The target is a PepSY domain-containing protein from Psychrobacter: MLNPRNNKRYKNDDIEDSIKRDSRYPAIKQRAVNKVRSMGYRVEDIEFEEKNGRGVFEIEAKRGSQEYEILLGYPNLNVIKIEKD

The starting binder is a 116-residue nanobody: QVQLVESGGGLVQPRGSLRLSCAASGFTSSIQGISWYRQAPGKEREMVSTIIYSVDQTNYSDSVKGRFTISRDNAKNTVYLHMNSLKPEDTAVYYCNAFVTYGDPWGQGTQVTVSS

Folding the sequences together gives this model.
């Protein structure tokens, strides 16, 4: 509800919470999952994090027995990183 | 930022072949991979093939495995889709999409028509 803390900046979790309350968030999250699946991966986990003032989906994915870490930017789902774990 | 232009579409007989090109320009060093999608009339857009540079991986939808091959020419900033053994159900507009650090660029599409 109200956040009585310092008006200059919110903490990282306040930014994350604000984005998650955006009406677009559920659809964009589903698009992120669908994008990773279209690359040929099975999505094991998806988390939303704030990094450097920007939202990022951190996705654990698999193809066969190999695990991958995939980072997609919010809200445009730009591909920040695709790496083997 | 990054612009993509598809080419190589056309009319072809069943069991024929085509090569599509996805030429990239602009900030091409940011491209980490390319996907081909297609959309047939009255259908949703579907993934066809993906090439991911960072992990040296290619992927194909089940409907095209064994018939289509994705390849990359870095010197030309171009990704190709080699389509063989074409069927009428491959008729669609084909689009390329680039995986880039900033943005979500798509090409304008190129029409492939396989006569029935």
């Amino acid at each position: 509800m109200l956040n009585p803390r310092n008006n200059k900046r919110y903490k990282n979790d306040d930014i994350e919470d604000s984005i998650k309350r955006d009406s677009r968030y559920p659809a964009i999250k589903q698009r992120a999952v669908n994008k990773v699946r279209s690359m040929g991966y099975r999505v094991e986990d998806i988390e939303f994090e704030e990094k450097n003032g920007r939202g990022v989906f951190e996705i654990e994915a698999k193809r066969g027995s190999q695990e991958y870490e995939i980072l997609l930017g919010y809200p445009n789902l730009n591909v920040i990183k695709i790496e083997k774990d | 930022q990054v612009q993509l232009v598809e080419s190589g579409g056309g009319l072809v007989q069943p069991r024929g072949s085509l090569r599509l090109s996805c030429a990239a320009s602009g900030f091409t060093s940011s491209i980490q991979g390319i996907s081909w999608y297609r959309q047939a009339p009255g259908k949703e857009r579907e993934m066809v093939s993906t090439i991911i540079y960072s992990v040296d991986q290619t992927n194909y939808s089940d409907s095209v495995k064994g018939r289509f091959t994705i390849s990359r020419d870095n010197a030309k900033n171009t990704v190709y889709l080699h389509m063989n053994s074409l069927k009428p159900e491959d008729t669609a507009v084909y689009y390329c999409n680039a995986f880039v650090t900033y943005g979500d660029p798509w090409g304008q599409g190129t029409q492939v028509t396989v006569s029935s």

The site joins a helix of the target (Lys35, Ser38, Met39) and the loop after it (Gly40, Tyr41) to a second loop (Asn76 to Val79) and strands carrying Arg63, Tyr68 and Ile80 to Lys84. The nanobody's CDR2 lies across Met39, Tyr41, Arg63, Tyr68 and Ile82, while its CDR3 meets Lys35, Met39, Asn78 and Val79. From CDR1, Gln32 hydrogen-bonds to the backbone of target Val79, and framework Met47 rests on target Ser38.

Every structure and every verdict on binding here comes from computation, not experiment. Numbering runs sequentially along each chain rather than by an antibody scheme. Each step mutates the template, meaning the best design so far, and is compared with it.

The Gln57His variant's affinity probably stays level with the template's. In CDR2, Gln57 hydrogen-bonds to target Tyr41, Arg63 and Tyr68 and packs against the latter two. Histidine keeps the bonds to Tyr41 and Arg63 and lays its ring against both, but lets go of Tyr68. The trade appears even, and the template keeps glutamine.

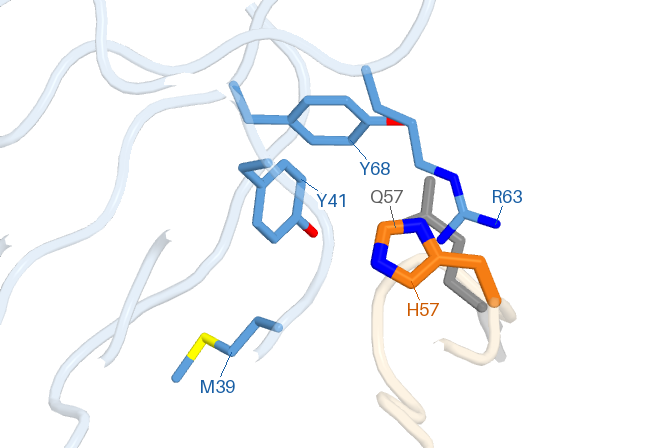
Gln57His beside target Met39, Tyr41, Arg63 and Tyr68, with the old side chain gray, the new one orange and target residues blue. In every panel, a dashed line is a polar contact in that particular model; a bond that most other predictions lack is treated as absent in the text.

Phe99Val+Thr101Asn+Asp104Lys, all in CDR3, is predicted to be a far weaker binder, and cannot be placed reliably on the target. In the template, Phe99 packs against target Lys35, Met39 and Val79, the backbone of Thr101 bonds to Asn78, and Asp104 forms a salt bridge with Lys35. Valine offers less hydrophobic surface, and lysine would put like charges together. Either could hurt, but this step cannot apportion the blame.

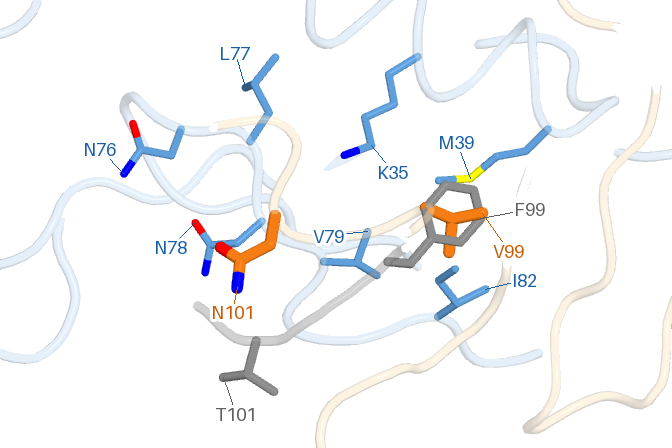
Phe99Val and Thr101Asn, overlaid on the template's pose, near target Lys35, Met39, Asn78 and Val79.

Under Asp104Asn, predicted affinity goes down, and the variant's position on the target becomes uncertain. Asparagine is nearly the same shape as aspartate but has no charge, so it cannot form the salt bridge with target Lys35. That loss may contribute in this template, which keeps Asp104.

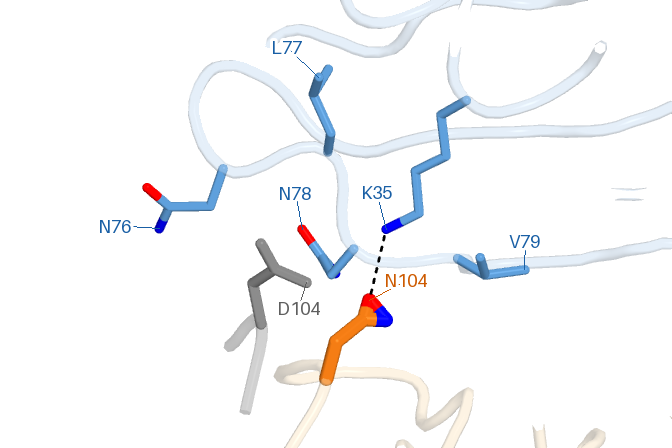
Asp104Asn with target Lys35 and the loop from Asn76 to Val79.

With Thr50Trp, modelled binding deteriorates sharply, and no dependable pose emerges. Thr50 is a small residue at the base of CDR2 that packs against target Met39. Tryptophan could in principle bury more of a methionine, but its double ring probably finds no room here.

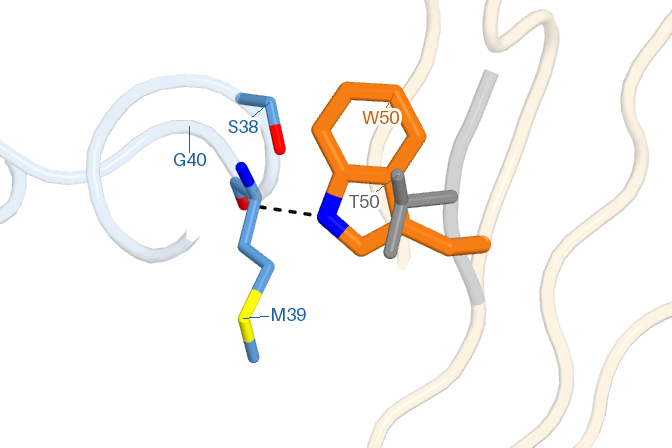
Thr50Trp beside target Ser38, Met39 and Gly40.

Asn59Met+Thr101Val+Tyr102Trp makes for a much worse binder in the prediction, with no trustworthy placement. The template's Asn59 lies against target Met39 and Gly40, while in CDR3 Thr101 bonds to Asn78 through its backbone and Tyr102 only grazes that residue. All three mutations add hydrophobic character, evidently to no net benefit, though their separate effects are unknown.

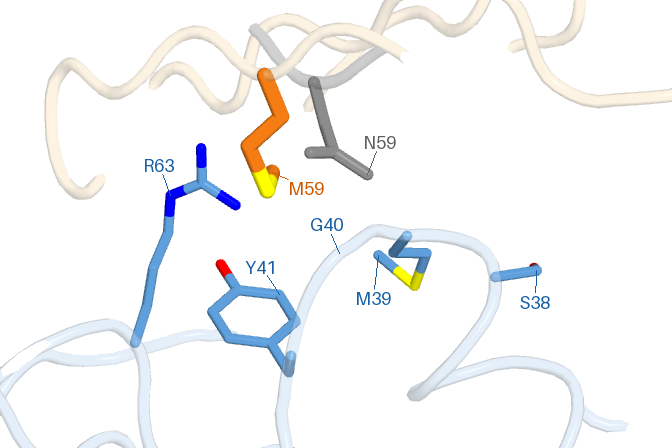
Asn59Met near target Ser38, Met39, Gly40, Tyr41 and Arg63.

The Phe99Trp variant's affinity probably sinks below the template's, and its pose is unresolved. Phe99 sits among target Met39, Val79 and Lys35, whose side chain is largely hydrocarbon. Tryptophan preserves the aromatic character but adds bulk, which suggests that this hydrophobic patch has limited space.

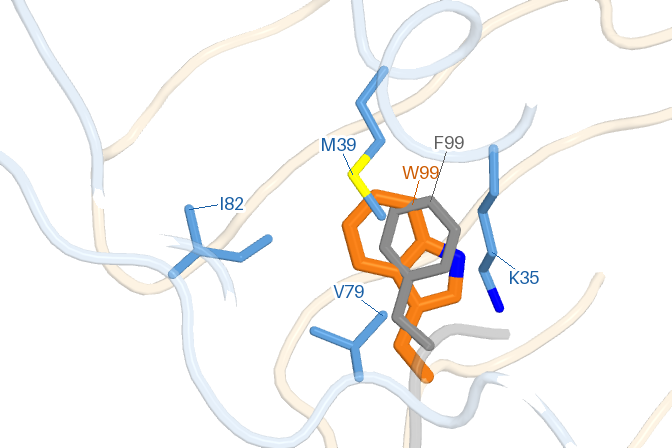
Phe99Trp among target Lys35, Met39, Val79 and Ile82.

Thr50Asn+Val55Asn+Asn59Gln is expected to bind far more weakly and finds no convincing pose. These CDR2 positions all supply packing: Thr50 on target Met39, Val55 on Tyr68 and Ile82 to Lys84, and Asn59 on Met39 and Gly40. Burying polar amides against nonpolar surface is costly, so Val55Asn is a plausible suspect, but it is not tested alone.

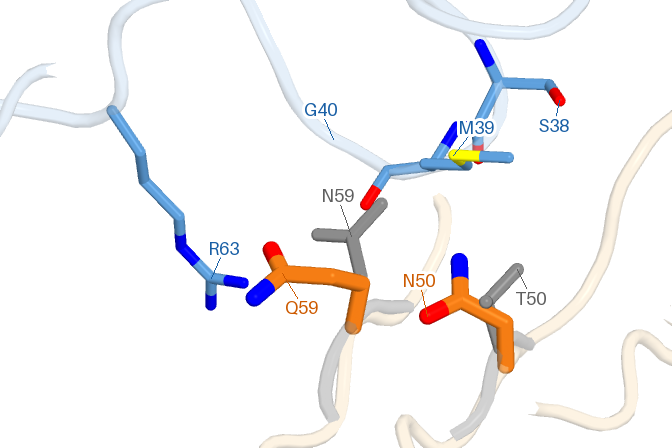
Thr50Asn and Asn59Gln, overlaid on the template's pose, with target Ser38, Met39, Gly40 and Arg63.

Under Thr101Ser, computed affinity goes up, and the variant becomes the template. Both residues make the same backbone hydrogen bond to target Asn78, so that contact does not explain the gain. Serine lacks threonine's methyl group and may let CDR3 settle more comfortably against the target.

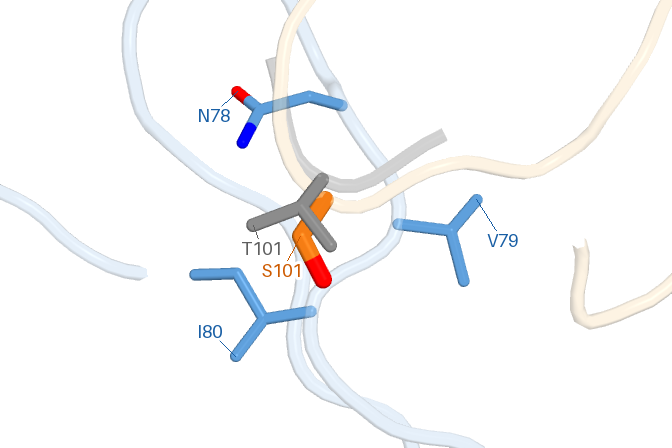
Thr101Ser beside target Asn78, Val79 and Ile80.

With Ser54Tyr+Thr58Trp+Asn59Asp, predicted binding falls steeply and the pose is no longer credible. In this template, Ser54 bonds to the backbone of target Ile82, and the backbone of Thr58 bonds to Arg63. Asn59 bonds to the Ser38 backbone while packing on Met39 and Gly40. Tyrosine may be too long to replace the serine, and aspartate lacks asparagine's hydrogen-bond donor, but the three effects cannot be separated.

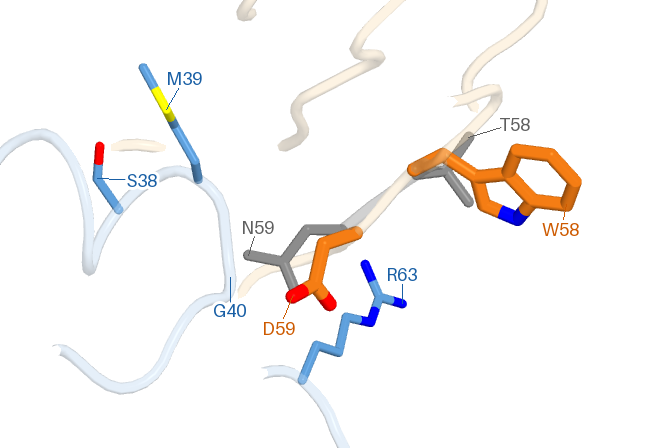
Thr58Trp and Asn59Asp, overlaid on the template's pose, near target Ser38, Met39, Gly40 and Arg63.

On the Ser101 template, Thr50Trp makes for a far worse predicted binder, again without a reliable pose. Thr50 now only brushes target Ser38 and Met39, so there is little contact to lose. The trouble more likely comes from the bulk that tryptophan brings.

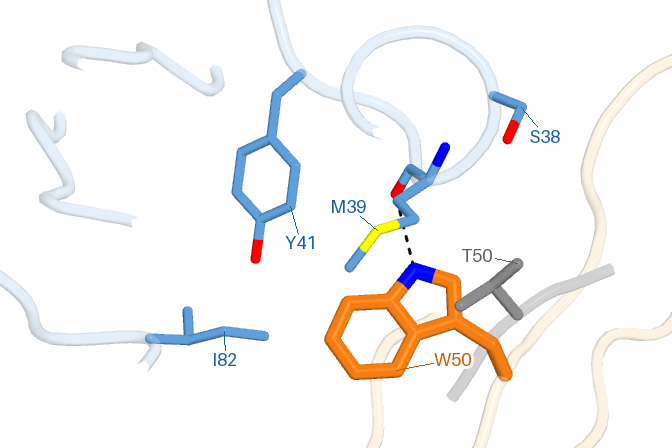
Thr50Trp with target Ser38, Met39, Tyr41 and Ile82.

Made on the same template, the Asp104Asn variant's affinity probably drops, and its placement is doubtful. Here Asp104 makes only marginal contact with target Lys35, so a broken salt bridge cannot be the whole explanation. Longer-range attraction may matter, but the contacts do not settle it.

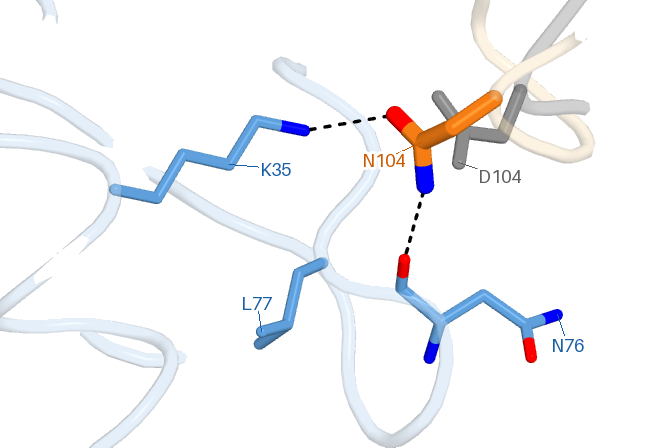
Asp104Asn near target Lys35, Asn76 and Leu77.

Phe99Met+Tyr102Gln+Gly103Tyr is predicted to be the stronger binder, and all three mutations enter the template. The flexible Met99 packs on target Val79, where phenylalanine also reached Lys35 and Met39. Position 102 exchanges a glancing contact with target Arg54 for one with Asn78, and position 103 skims Asn78 before and after.

The gains appear elsewhere in the binder. Gln32 adds a bond to the backbone of target Ile80, and Asp104 now packs on Asn78 and bonds to the Val79 backbone, while Val100 loses its own backbone bond to Val79. CDR3 seems to have reseated itself, and no single mutation can claim the credit.

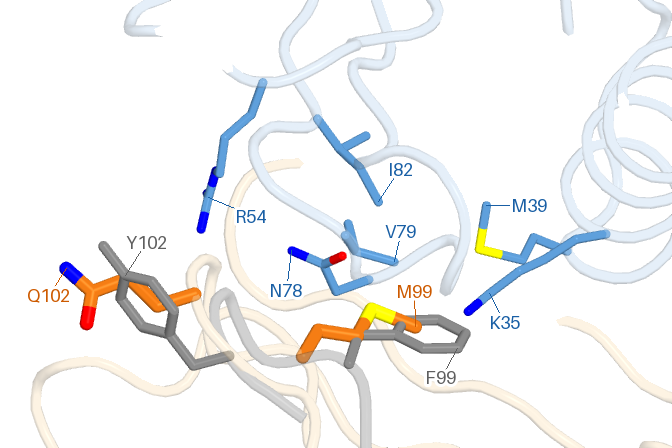
Phe99Met and Tyr102Gln with target Lys35, Met39, Arg54, Asn78, Val79 and Ile82.

Under Thr58Tyr, modelled affinity holds steady, and the template keeps threonine. Position 58 bonds to target Arg63 through its backbone, which tyrosine does equally well. The side chain appears to point away from the interface, so even a large ring makes little difference.

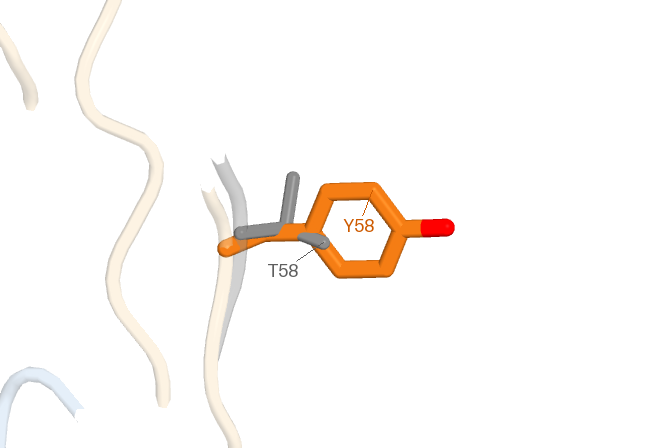
Thr58Tyr, with no target residue close enough to be drawn.

With Asp104Asn on the remodelled CDR3, predicted binding improves, and the mutation is carried forward. Asp104 packs on target Asn78 and bonds to the Val79 backbone. Asn104 keeps the packing and bonds to the Asn76 backbone instead, while binder Val55 loses contact with target Glu83. With position 104 now against the loop rather than Lys35, a neutral amide that can donate to a backbone carbonyl plausibly fits better. A mutation rejected twice can succeed once its neighbors change.

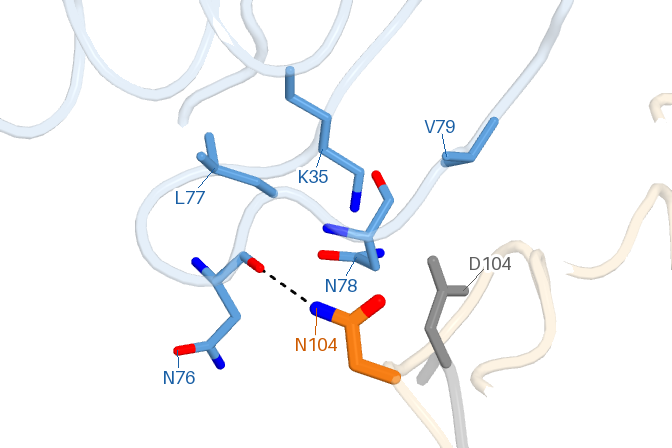
Asp104Asn beside target Lys35, Asn76, Leu77, Asn78 and Val79.

Asn104Trp makes for a much worse binder in the model, with no settled pose. The compact Asn104 lies against target Asn78 and bonds to the Asn76 backbone. A bulky indole probably cannot reproduce that geometry and may crowd the loop.

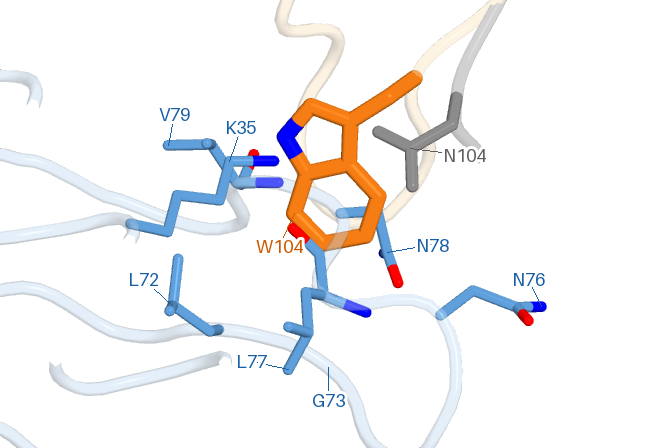
Asn104Trp, overlaid on the template's pose, with target Lys35, Leu72, Gly73 and Asn76 to Val79.

The Tyr103Asn variant's affinity probably sinks far below the template's. Either residue makes only slight contact with target Asn78, yet contacts disappear across the interface. Binder Gln32 loses its bond to Val79, Ile52 leaves Met39, and Asn104 loses its bond to Asn76. Tyr103 may therefore support the shape of CDR3 and the seating of the whole binder.

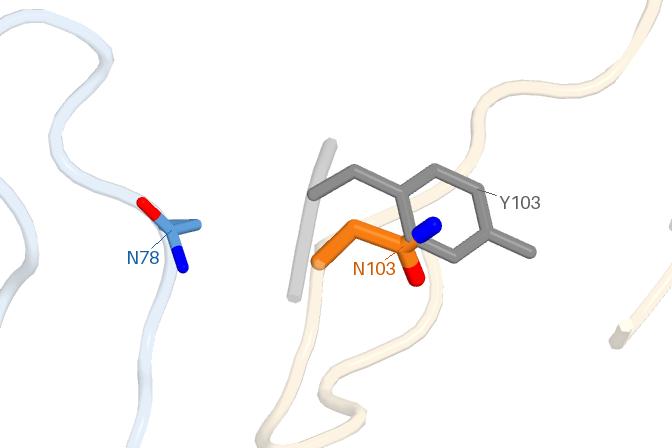
Tyr103Asn beside target Asn78.

Built from the current template, the Thr50Trp variant is expected to be far weaker, and once more has no believable pose. Thr50 hardly reaches target Met39, but a light contact need not mean an open cavity. The same result on three templates suggests a size limit that the CDR3 changes do not relieve.

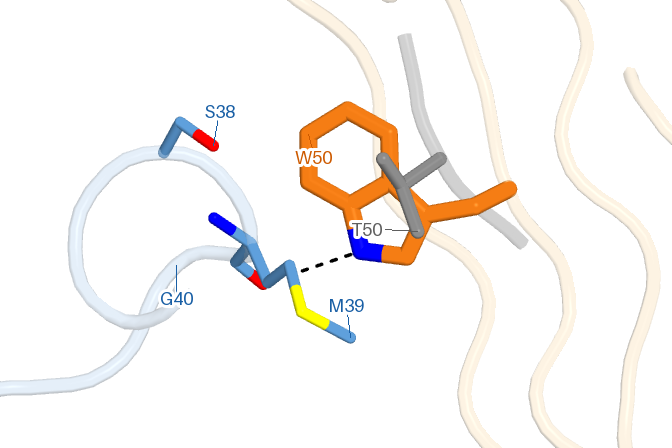
Thr50Trp near target Ser38, Met39 and Gly40.

Under Asn104Val, predicted affinity goes down sharply and the binding mode is uncertain. Valine is close to asparagine in size, but it is branched and nonpolar, with no side-chain donor for the target's Asn76 backbone. Taken with the tryptophan result, this suggests that position 104 needs polarity as well as compactness.

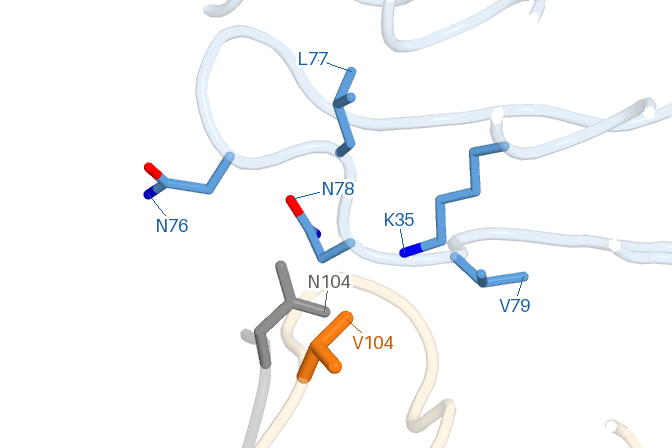
Asn104Val, overlaid on the template's pose, with target Lys35 and Asn76 to Val79.

The best design overall carries Phe99Met+Thr101Ser+Tyr102Gln+Gly103Tyr+Asp104Asn, all in CDR3. It is predicted to bind far better than the start, although its modelled interface is only moderately certain.

Its sequence is: QVQLVESGGGLVQPRGSLRLSCAASGFTSSIQGISWYRQAPGKEREMVSTIIYSVDQTNYSDSVKGRFTISRDNAKNTVYLHMNSLKPEDTAVYYCNAMVSQYNPWGQGTQVTVSS

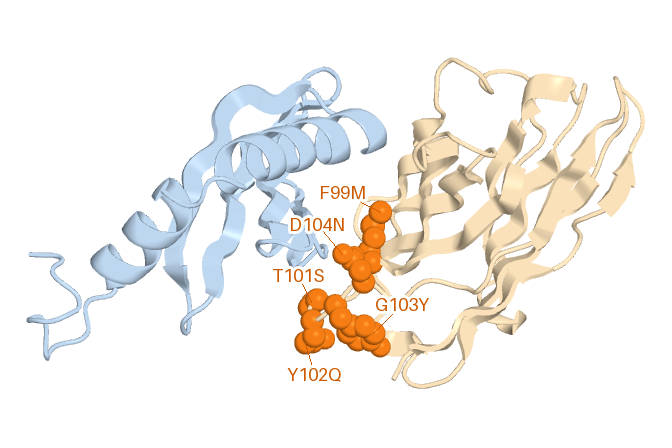
The whole final complex, with the target pale blue, the binder pale orange and the side chains that differ from the start as orange spheres.

For this target, the predictions favor hydrophobic cover of Met39, Tyr41, Tyr68, Val79 and Ile82, shared in the final model among binder Ile52, Val55 and Met99. Around that core, they favor polar residues that bond to the target's backbone: Gln32 to Val79, Ser54 to Ile82, Asn59 to Ser38 and Asn104 to Asn76. Of these four, only position 104 is tested alone. Glutamine or histidine at binder position 57 serves target Tyr41 and Arg63, and position 58 accepts threonine or tyrosine.

In CDR3, the predictions prefer a small serine at 101, bonded to target Asn78 and packed on Ile80, and tyrosine over asparagine at 103. Position 104 depends on its surroundings, with aspartate favored while it lies near target Lys35 and asparagine once it rests on the Asn76 to Val79 loop. The mutations to avoid are tryptophan at 50, 99 or 104, valine at 104, and the replacement of Tyr103 with asparagine, however little that tyrosine seems to touch.